Side-chain changes in an antibody Fv designed against a bacterial response regulator

The target was a bacterial two-component system response regulator, with this sequence: MEKKILVVDDEPKIVQVITSRLKANHYETCAAFDGMQAVHLAHEQKPDLIILDIRMPAGGGMSVYKNLKMSSDTATIPIIFLTADASPETREKVLEMGAEGFITKPFDSEDLMKKVNDILGEGA

The starting Fv, numbered sequentially along each of its VH and VL chains, was: VH: QVQLVESGGGVVQPGGSLRLSCAASGFTFSSFSMHWVRQVPGKGLEWVAIIHYLPGVIYYADSVQGRFTISRDNSKKTLFLRMNSLRAEDTAVYYCAKSETRSFALDYWGQGTLVTVSS VL: DIQMTQSPSTLSASVGDRVTITCRASQGISNYLAWYQQKPGKAPKLLIYKASNLQSGVPSRFSGSGSGTEFTLTITSLQPEDFATYYCQQEEDFFTFGQGTKVEIK

Co-folded model of the target and the binder:
């Protein structure tokens, strides 16, 4: 059974780029474009990984993260944050929260896939 | 043209119930998130609830959580708000409003319907 | 909850004046902010979305600016039809309105 990845970003072109790369590497994908949708789909689809933009409408990424960590059926899903803010301050905050990783926009396709593969145990 | 028409407002006693309706036309109703926003006469705006275009996705303001239920009938292009356990502070004009798919700015509003909670 | 604070609460102005209204968020909201105009007895009308984008049909004398925590609505030459109450609304963590700014005739 292929691993399923939920991609969350309010920019459809970003979602399309990421999902196209993930599908090419044999991952199943689903997409959300706001925080309300992200929380709903995490519960409904039970993905193996969530790639989550920090800034988006109707529930920002930090609010989504907190919500998912409070529920037992979603609390163990690993989360990689996606952000245009490359500052060390943002990176430190994200890692202190316990997120599995951090990706800066614009992103390198190889860096994205390496982080995904490392978390999901794909490798050999 | 986009039109939103609220109905169902009136006078009700504290602890009572009321159901508001909003008839929508001029757009593909099922493709958009819909909101209720209220305003005490002479006061500011307060967001009440949203029902997302994605089925089953609903959120409420803390002040109404557990007492109000938002719903929609996409085949009838109608938005609803069922208000239970009404309180004096729920007295307001209630507006139906539409947002864009990926923007939550409220681009079209109805005329509002007055709800008065009074002994 | 993200709190939205508008200033001033009331503003007296004359036709032709430049008017500036400020909205401050209690935490960063990127550009997820809208501005609305409301005339007495009427529903609010969207003016600006995503902090700086003018809604279709809104006169070009209205403009919005800002990001993060501080936002400004500007009317460059106030017209008689612009005497109204103005609200900001954040859209990042659900939806919170500012308390409003009433623009009155001097």
């Amino acid at each position: 059974m292929e691993k399923k990845i939920l991609v969350v970003d309010d920019e459809p072109k970003i979602v399309q780029v990421i999902t196209s790369r993930l599908k090419a590497n044999h991952y199943e994908t689903c997409a959300a474009f706001d925080g309300m949708q992200a929380v709903h789909l995490a519960h409904e689809q039970k993905p193996d990984l969530i790639i989550l933009d920090i800034r988006m409408p109707a529930g920002g990424g930090m609010s989504v993260y907190k919500n998912l960590k409070m529920s037992s059926d979603t609390a163990t899903i690993p989360i990689i944050f996606l952000t245009a803010d490359a500052s060390p301050e943002t990176r430190e905050k994200v890692l202190e929260m316990g997120a599995e990783g951090f990706i800066t926009k614009p992103f390198d396709s190889e860096d994205l896939m390496k982080k995904v593969n490392d978390i999901l145990g794909e490798g050999a | 043209q986009v039109q939103l028409v609220e109905s169902g407002g009136g006078v009700v006693q504290p602890g009572g119930s009321l159901r508001l309706s909003c008839a929508a036309s001029g757009f593909t109703f099922s493709s958009f998130s819909m909101h209720w926003v209220r305003q005490v006469p002479g006061k500011g705006l307060e967001w009440v609830a949203i029902i997302h275009y994605l089925p089953g996705v609903i959120y409420y303001a803390d002040s109404v959580q557990g007492r109000f239920t938002i719903s929609r009938d996409n085949s009838k292009k109608t938005l609803f708000l069922r208000m239970n356990s009404l309180r004096a502070e729920d007295t307001a004009v209630y507006y139906c409003a539409k947002s864009e798919t990926r923007s939550f700015a409220l681009d079209y509003w109805g005329q509002g319907t007055l709800v008065t909670v009074s002994s | 909850d993200i709190q939205m604070t508008q200033s001033p609460s009331t503003l007296s102005a004359s036709v032709g004046d430049r008017v500036t209204i400020t909205c401050r968020a209690s935490q960063g909201i990127s550009n997820y902010l809208a501005w609305y105009q409301q005339k007495p007895g009427k529903a609010p009308k969207l003016l600006i979305y995503k902090a700086s984008n003018l809604q279709s049909g809104v006169p070009s004398r209205f403009s919005g600016s800002g990001s993060g925590t501080e936002f400004t609505l500007t009317i460059t030459s106030l017209q008689p039809e612009d005497f109204a109450t103005y609200y900001c609304q954040q859209e990042e963590d659900f939806f919170t309105f500012g308390q409003g700014t009433k623009v009155e005739i001097k």

No binding was measured here, and every structure and effect described is a prediction.

The first candidate combined VH V57→I + VL E91→I. VH V57 had rested against target M36 and H40, and VL E91 had shared a backbone hydrogen bond with target A58. Introducing the pair gave tighter predicted binding, and both changes were carried forward. The isoleucines kept those contacts, although VL E92 lost its own backbone bond to target A58. Added nonpolar surface may have suited these surroundings, but neither change was tested alone.

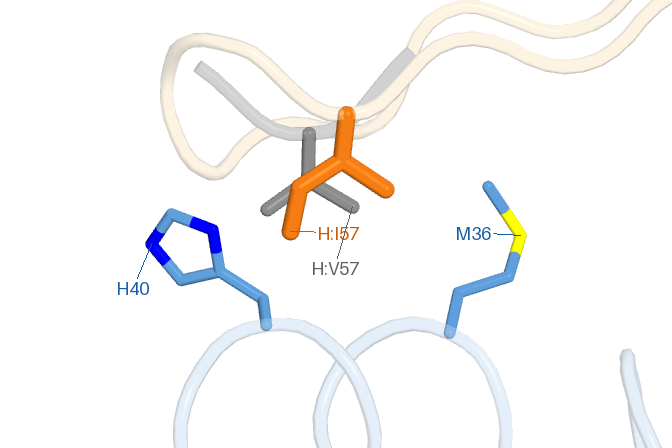
VH V57→I beside target M36 and H40, with the old side chain in gray, the new one in orange and target residues in blue. Only one of the repeated predictions is pictured each time, with dashes for its possible hydrogen bonds; the description keeps to bonds found in a majority of the models.

VH F104→P replaced a ring that lay against target D34, P57 and A58. The substitution greatly reduced predicted affinity and was discarded. Proline reached only target P57, and VH H52 and Y53 lost their contacts with target Q37. Its small ring and constrained backbone probably could not fill the space that phenylalanine had occupied.

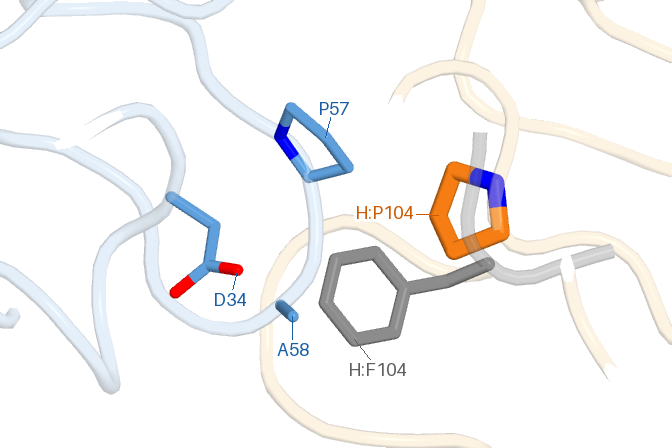
VH F104→P with target D34, P57 and A58.

VL E92→D shortened a residue that formed a salt bridge with target R55 and backbone hydrogen bonds with target G59 and G60. The predicted effect was weaker binding, so glutamate stayed. Aspartate kept all of these interactions, while VH R102 shifted from target F33 to P12. The contacts did not clearly explain the loss.

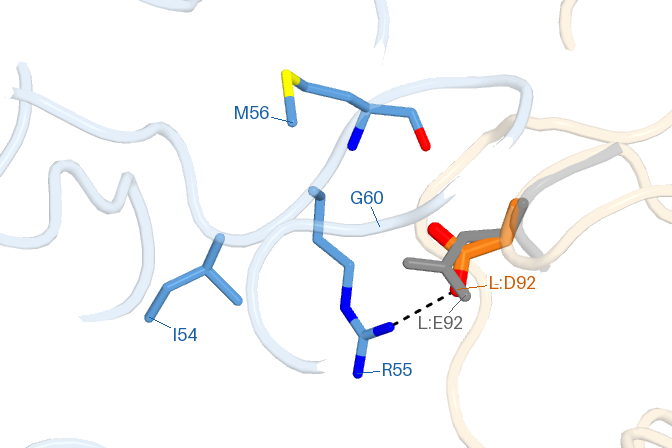
VL E92→D with target I54, R55, M56 and G60.

The next candidate was VH L54→I + VH F104→L. VH L54 had touched target Q37, and VH F104 had covered target D34, P57 and A58. Under these changes the modelled interface became much weaker, and neither was kept. VH I54 still met target Q37, but VH L104 lost target D34, and VL S30 lost target R55. Leucine may have been a poor substitute for a flat ring, although either change could have contributed.

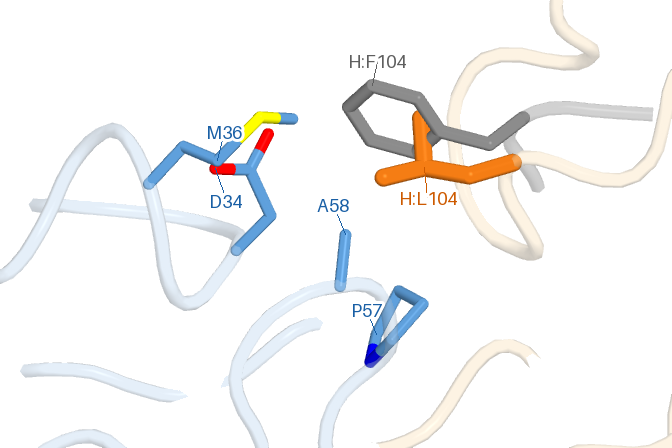
VH F104→L with target D34, M36, P57 and A58.

VH H52→L + VH R102→V exchanged polar side chains for aliphatic ones. The histidine had hydrogen-bonded to target D34 and touched M36 and Q37, while the arginine had leaned on target F33. Introducing both gave far looser predicted binding, and the pair was dropped. The Fv could not be placed reliably on the target, so its new contacts were unknown. Leucine's inability to replace the hydrogen bond was a plausible cause, but could not be separated from removal of the arginine.

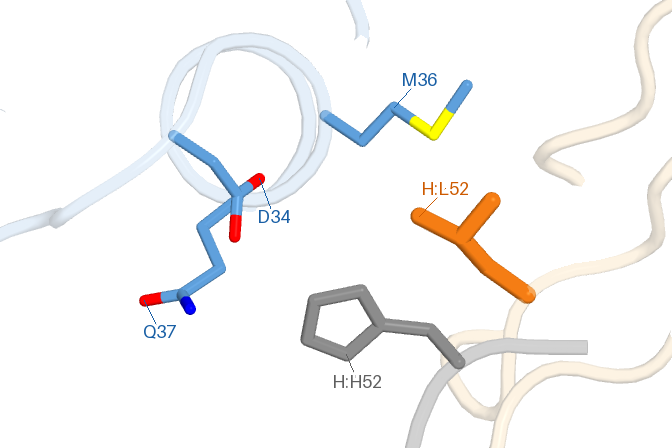
VH H52→L with target D34, M36 and Q37.

VH L54→F + VH F104→T altered the leucine beside target Q37 and the ring over target D34, P57 and A58. The substitutions sharply reduced computed affinity and were not retained. VH F54 spread across target Q37, H40 and L41, but VH T104 touched only target P57. Hydrogen bonds from VH Y53 to target Q37 and from VL Y32 to target D10 also disappeared. Any benefit from the added helix contact was apparently outweighed by these losses.

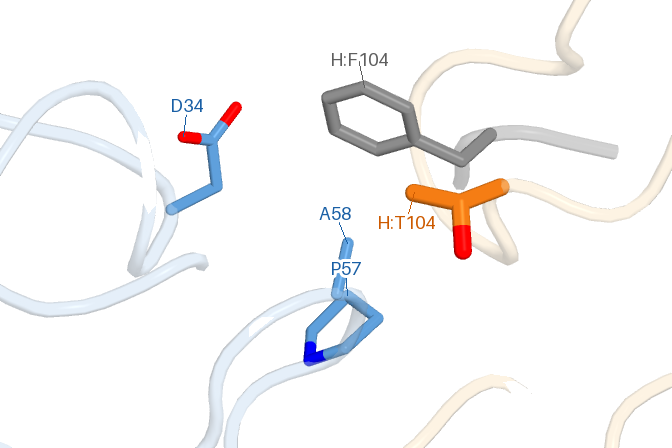
VH F104→T with target D34, P57 and A58.

VL S30→A removed the hydroxyl from a serine lying against target R55. Predicted binding was neither stronger nor weaker, and the serine remained. Alanine also touched target R55, suggesting that the hydroxyl contributed little.

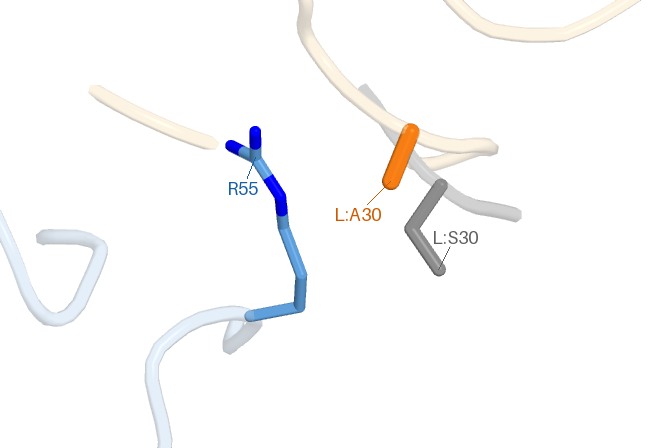
VL S30→A with target R55.

VH Y59→I replaced an aromatic neighbor of target M36. Under this change the modelled interface stayed about as strong, and the best design so far was unchanged. Isoleucine maintained the contact, VL F94 gained target A58, and VL Y32 lost its packing against target D10. The methionine apparently did not need a ring at this position.

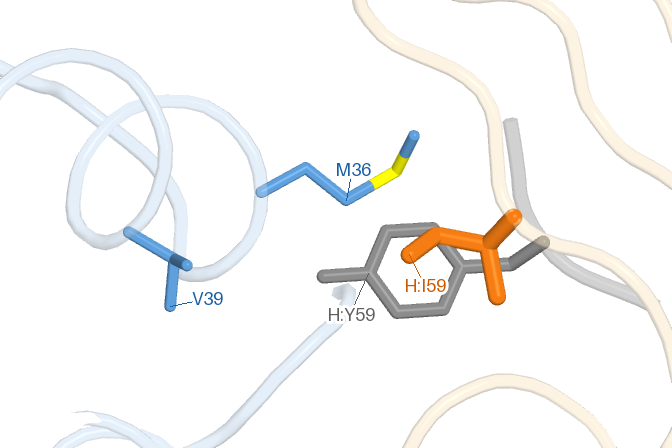
VH Y59→I with target M36 and V39.

Another candidate joined VH Y53→F + VH Y59→N + VL Y32→W. VH Y53 had hydrogen-bonded to target Q37, and VH Y59 had touched target M36. VL Y32 had lain against target D10, R55, M56 and P57, with hydrogen bonds to D10 and the R55 backbone. Introducing all three gave tighter predicted binding, making this the best design so far.

VH F53 and N59 only grazed the target. VL W32 packed against target D10, M56 and P57 without the tyrosine's hydrogen bonds, while VL E92 gained packing against target R55, and VL F94 against target A58 and G59. A closer fit of VL to this loop may have outweighed the lost bonds, though no single change could be credited.

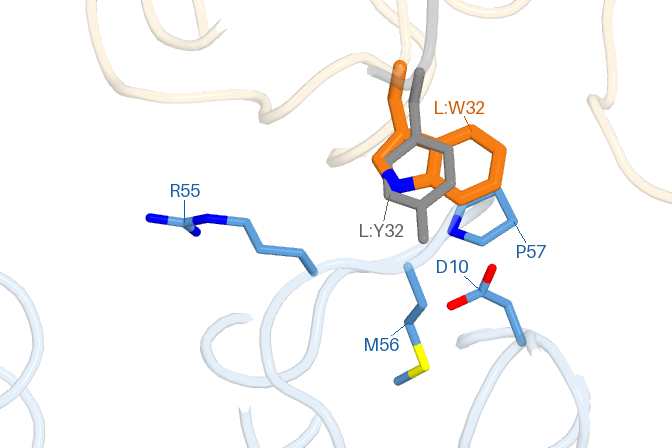
VL Y32→W with target D10, R55, M56 and P57.

VH I58→L + VL S30→H + VL F94→T came next. VH I58 had scarcely reached target M36, VL S30 had touched target R55, and VL F94 had covered target M36, A58 and G59. Together the substitutions were roughly neutral for predicted affinity and were not adopted. VH L58 stayed peripheral and VL H30 added target I54, whereas VL T94 made no consistent contact and VL E92 lost its salt bridge and packing with target R55. Gains may have offset losses, but the contacts alone did not account for the even result.

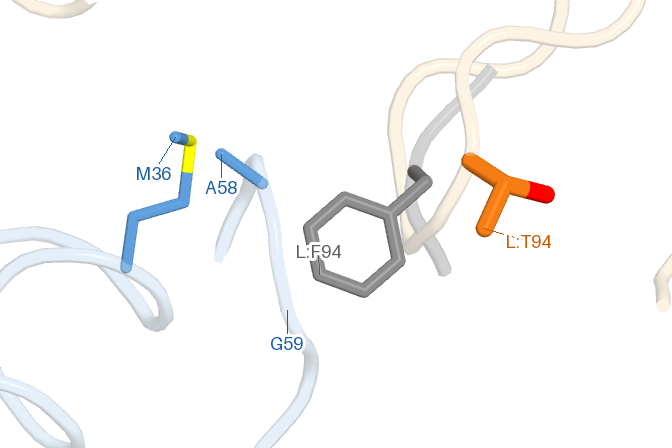
VL F94→T with target M36, A58 and G59.

VH P55→W replaced a proline that only brushed target H40. The predicted effect was stronger binding, and the change entered the best design so far. Tryptophan lay across target Q37, H40 and L41, with no contacts altered elsewhere. Its broad ring probably buried a face of the helix that proline had left exposed.

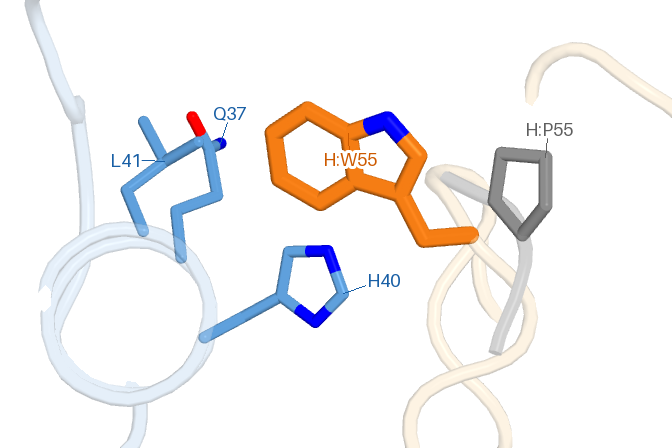
VH P55→W with target Q37, H40 and L41.

VH L54→S put a small polar residue where leucine had rested on target Q37. Under this change the modelled interface became neither stronger nor weaker, so leucine stayed. Serine hydrogen-bonded to target Q37, VH H52 gained packing against target D34, and VL D93 lost a hydrogen bond to target S63. The glutamine seemed to accept either a polar or a nonpolar partner here.

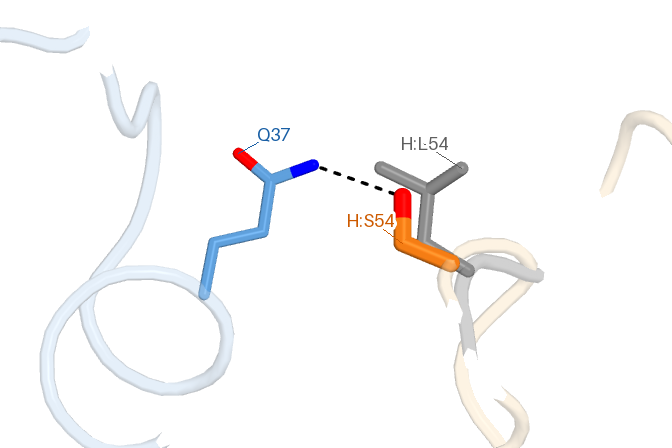
VH L54→S with target Q37.

VH F104→I placed a branched side chain where the ring met target D34, P57 and A58. Introducing it gave looser predicted binding, and phenylalanine was retained. Isoleucine touched only target P57, and no other contacts changed. As with the earlier replacements, the contact with target D34 was lost, suggesting that the ring's reach and shape mattered beyond hydrophobicity alone.

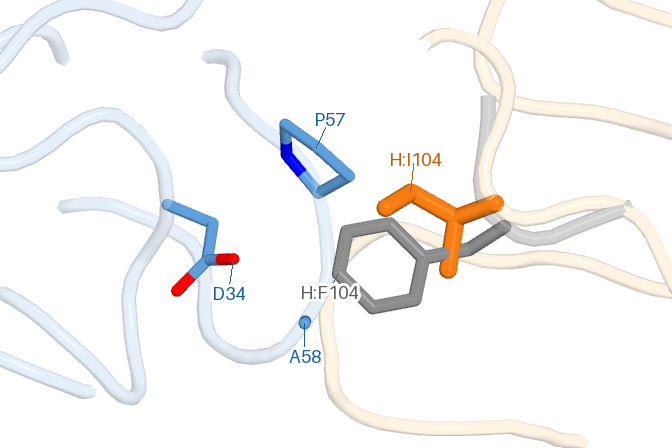
VH F104→I with target D34, P57 and A58.

VL S30→D + VL E92→W moved a negative charge between neighbors of target R55. The serine had touched that arginine, while the glutamate had packed against it, formed a salt bridge with it and made backbone bonds to target G59 and G60. The substitutions reduced predicted affinity and were discarded. VL D30 formed its own salt bridge with target R55, and VL W92 kept the backbone bonds and touched target I54 and R55, but VL F94 lost target A58. The relocated bridge may have been less favorable, or the tryptophan too bulky.

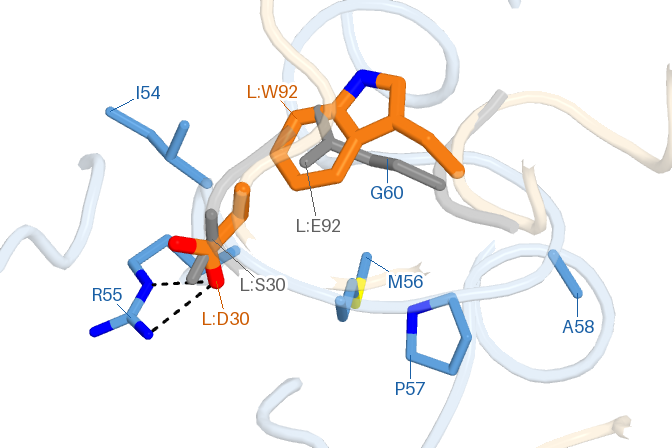
VL S30→D + VL E92→W with target I54, R55, M56, P57, A58 and G60.

The best design overall carried VH Y53→F + VH P55→W + VH V57→I + VH Y59→N + VL Y32→W + VL E91→I. It was predicted to bind far better than the starting Fv, and its interface was modelled with confidence.

Its sequence was: VH: QVQLVESGGGVVQPGGSLRLSCAASGFTFSSFSMHWVRQVPGKGLEWVAIIHFLWGIINYADSVQGRFTISRDNSKKTLFLRMNSLRAEDTAVYYCAKSETRSFALDYWGQGTLVTVSS VL: DIQMTQSPSTLSASVGDRVTITCRASQGISNWLAWYQQKPGKAPKLLIYKASNLQSGVPSRFSGSGSGTEFTLTITSLQPEDFATYYCQQIEDFFTFGQGTKVEIK

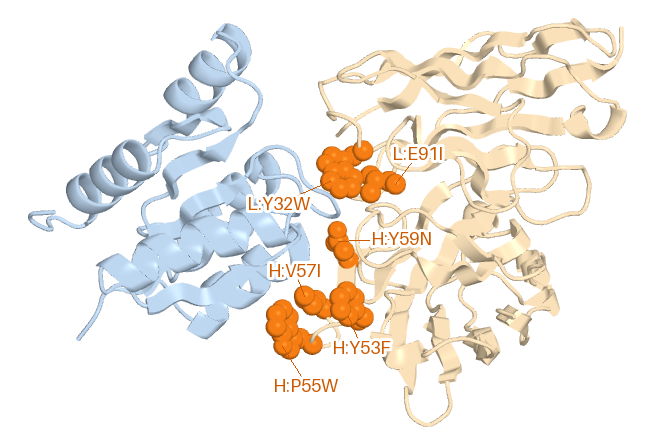
The final complex, with the target in pale blue, the Fv in pale orange and side chains that differ from the start as orange spheres.

Overall, the predictions favored a binder covering both the target helix from M36 to L41 and the target loop from R55 to G60. On the helix, they favored a broad aromatic at VH 55, the only gain isolated by a single change, alongside aliphatic VH I50 and I57 against target M36 and a hydrogen bond from VH H52 to target D34. On the loop, they favored phenylalanine at VH 104 and glutamate at VL 92, facing target R55. Aromatic VL W32, F94 and F95 and backbone bonds from VL I91 and E92 completed that surface, although their separate contributions were not established. VH 54, VH 59 and VL 30 tolerated smaller side chains without a predicted gain. The predictions argued against replacing the ring at VH 104, shortening VL E92, trading it for tryptophan with the charge moved to VL 30, or making VH H52 and R102 aliphatic together.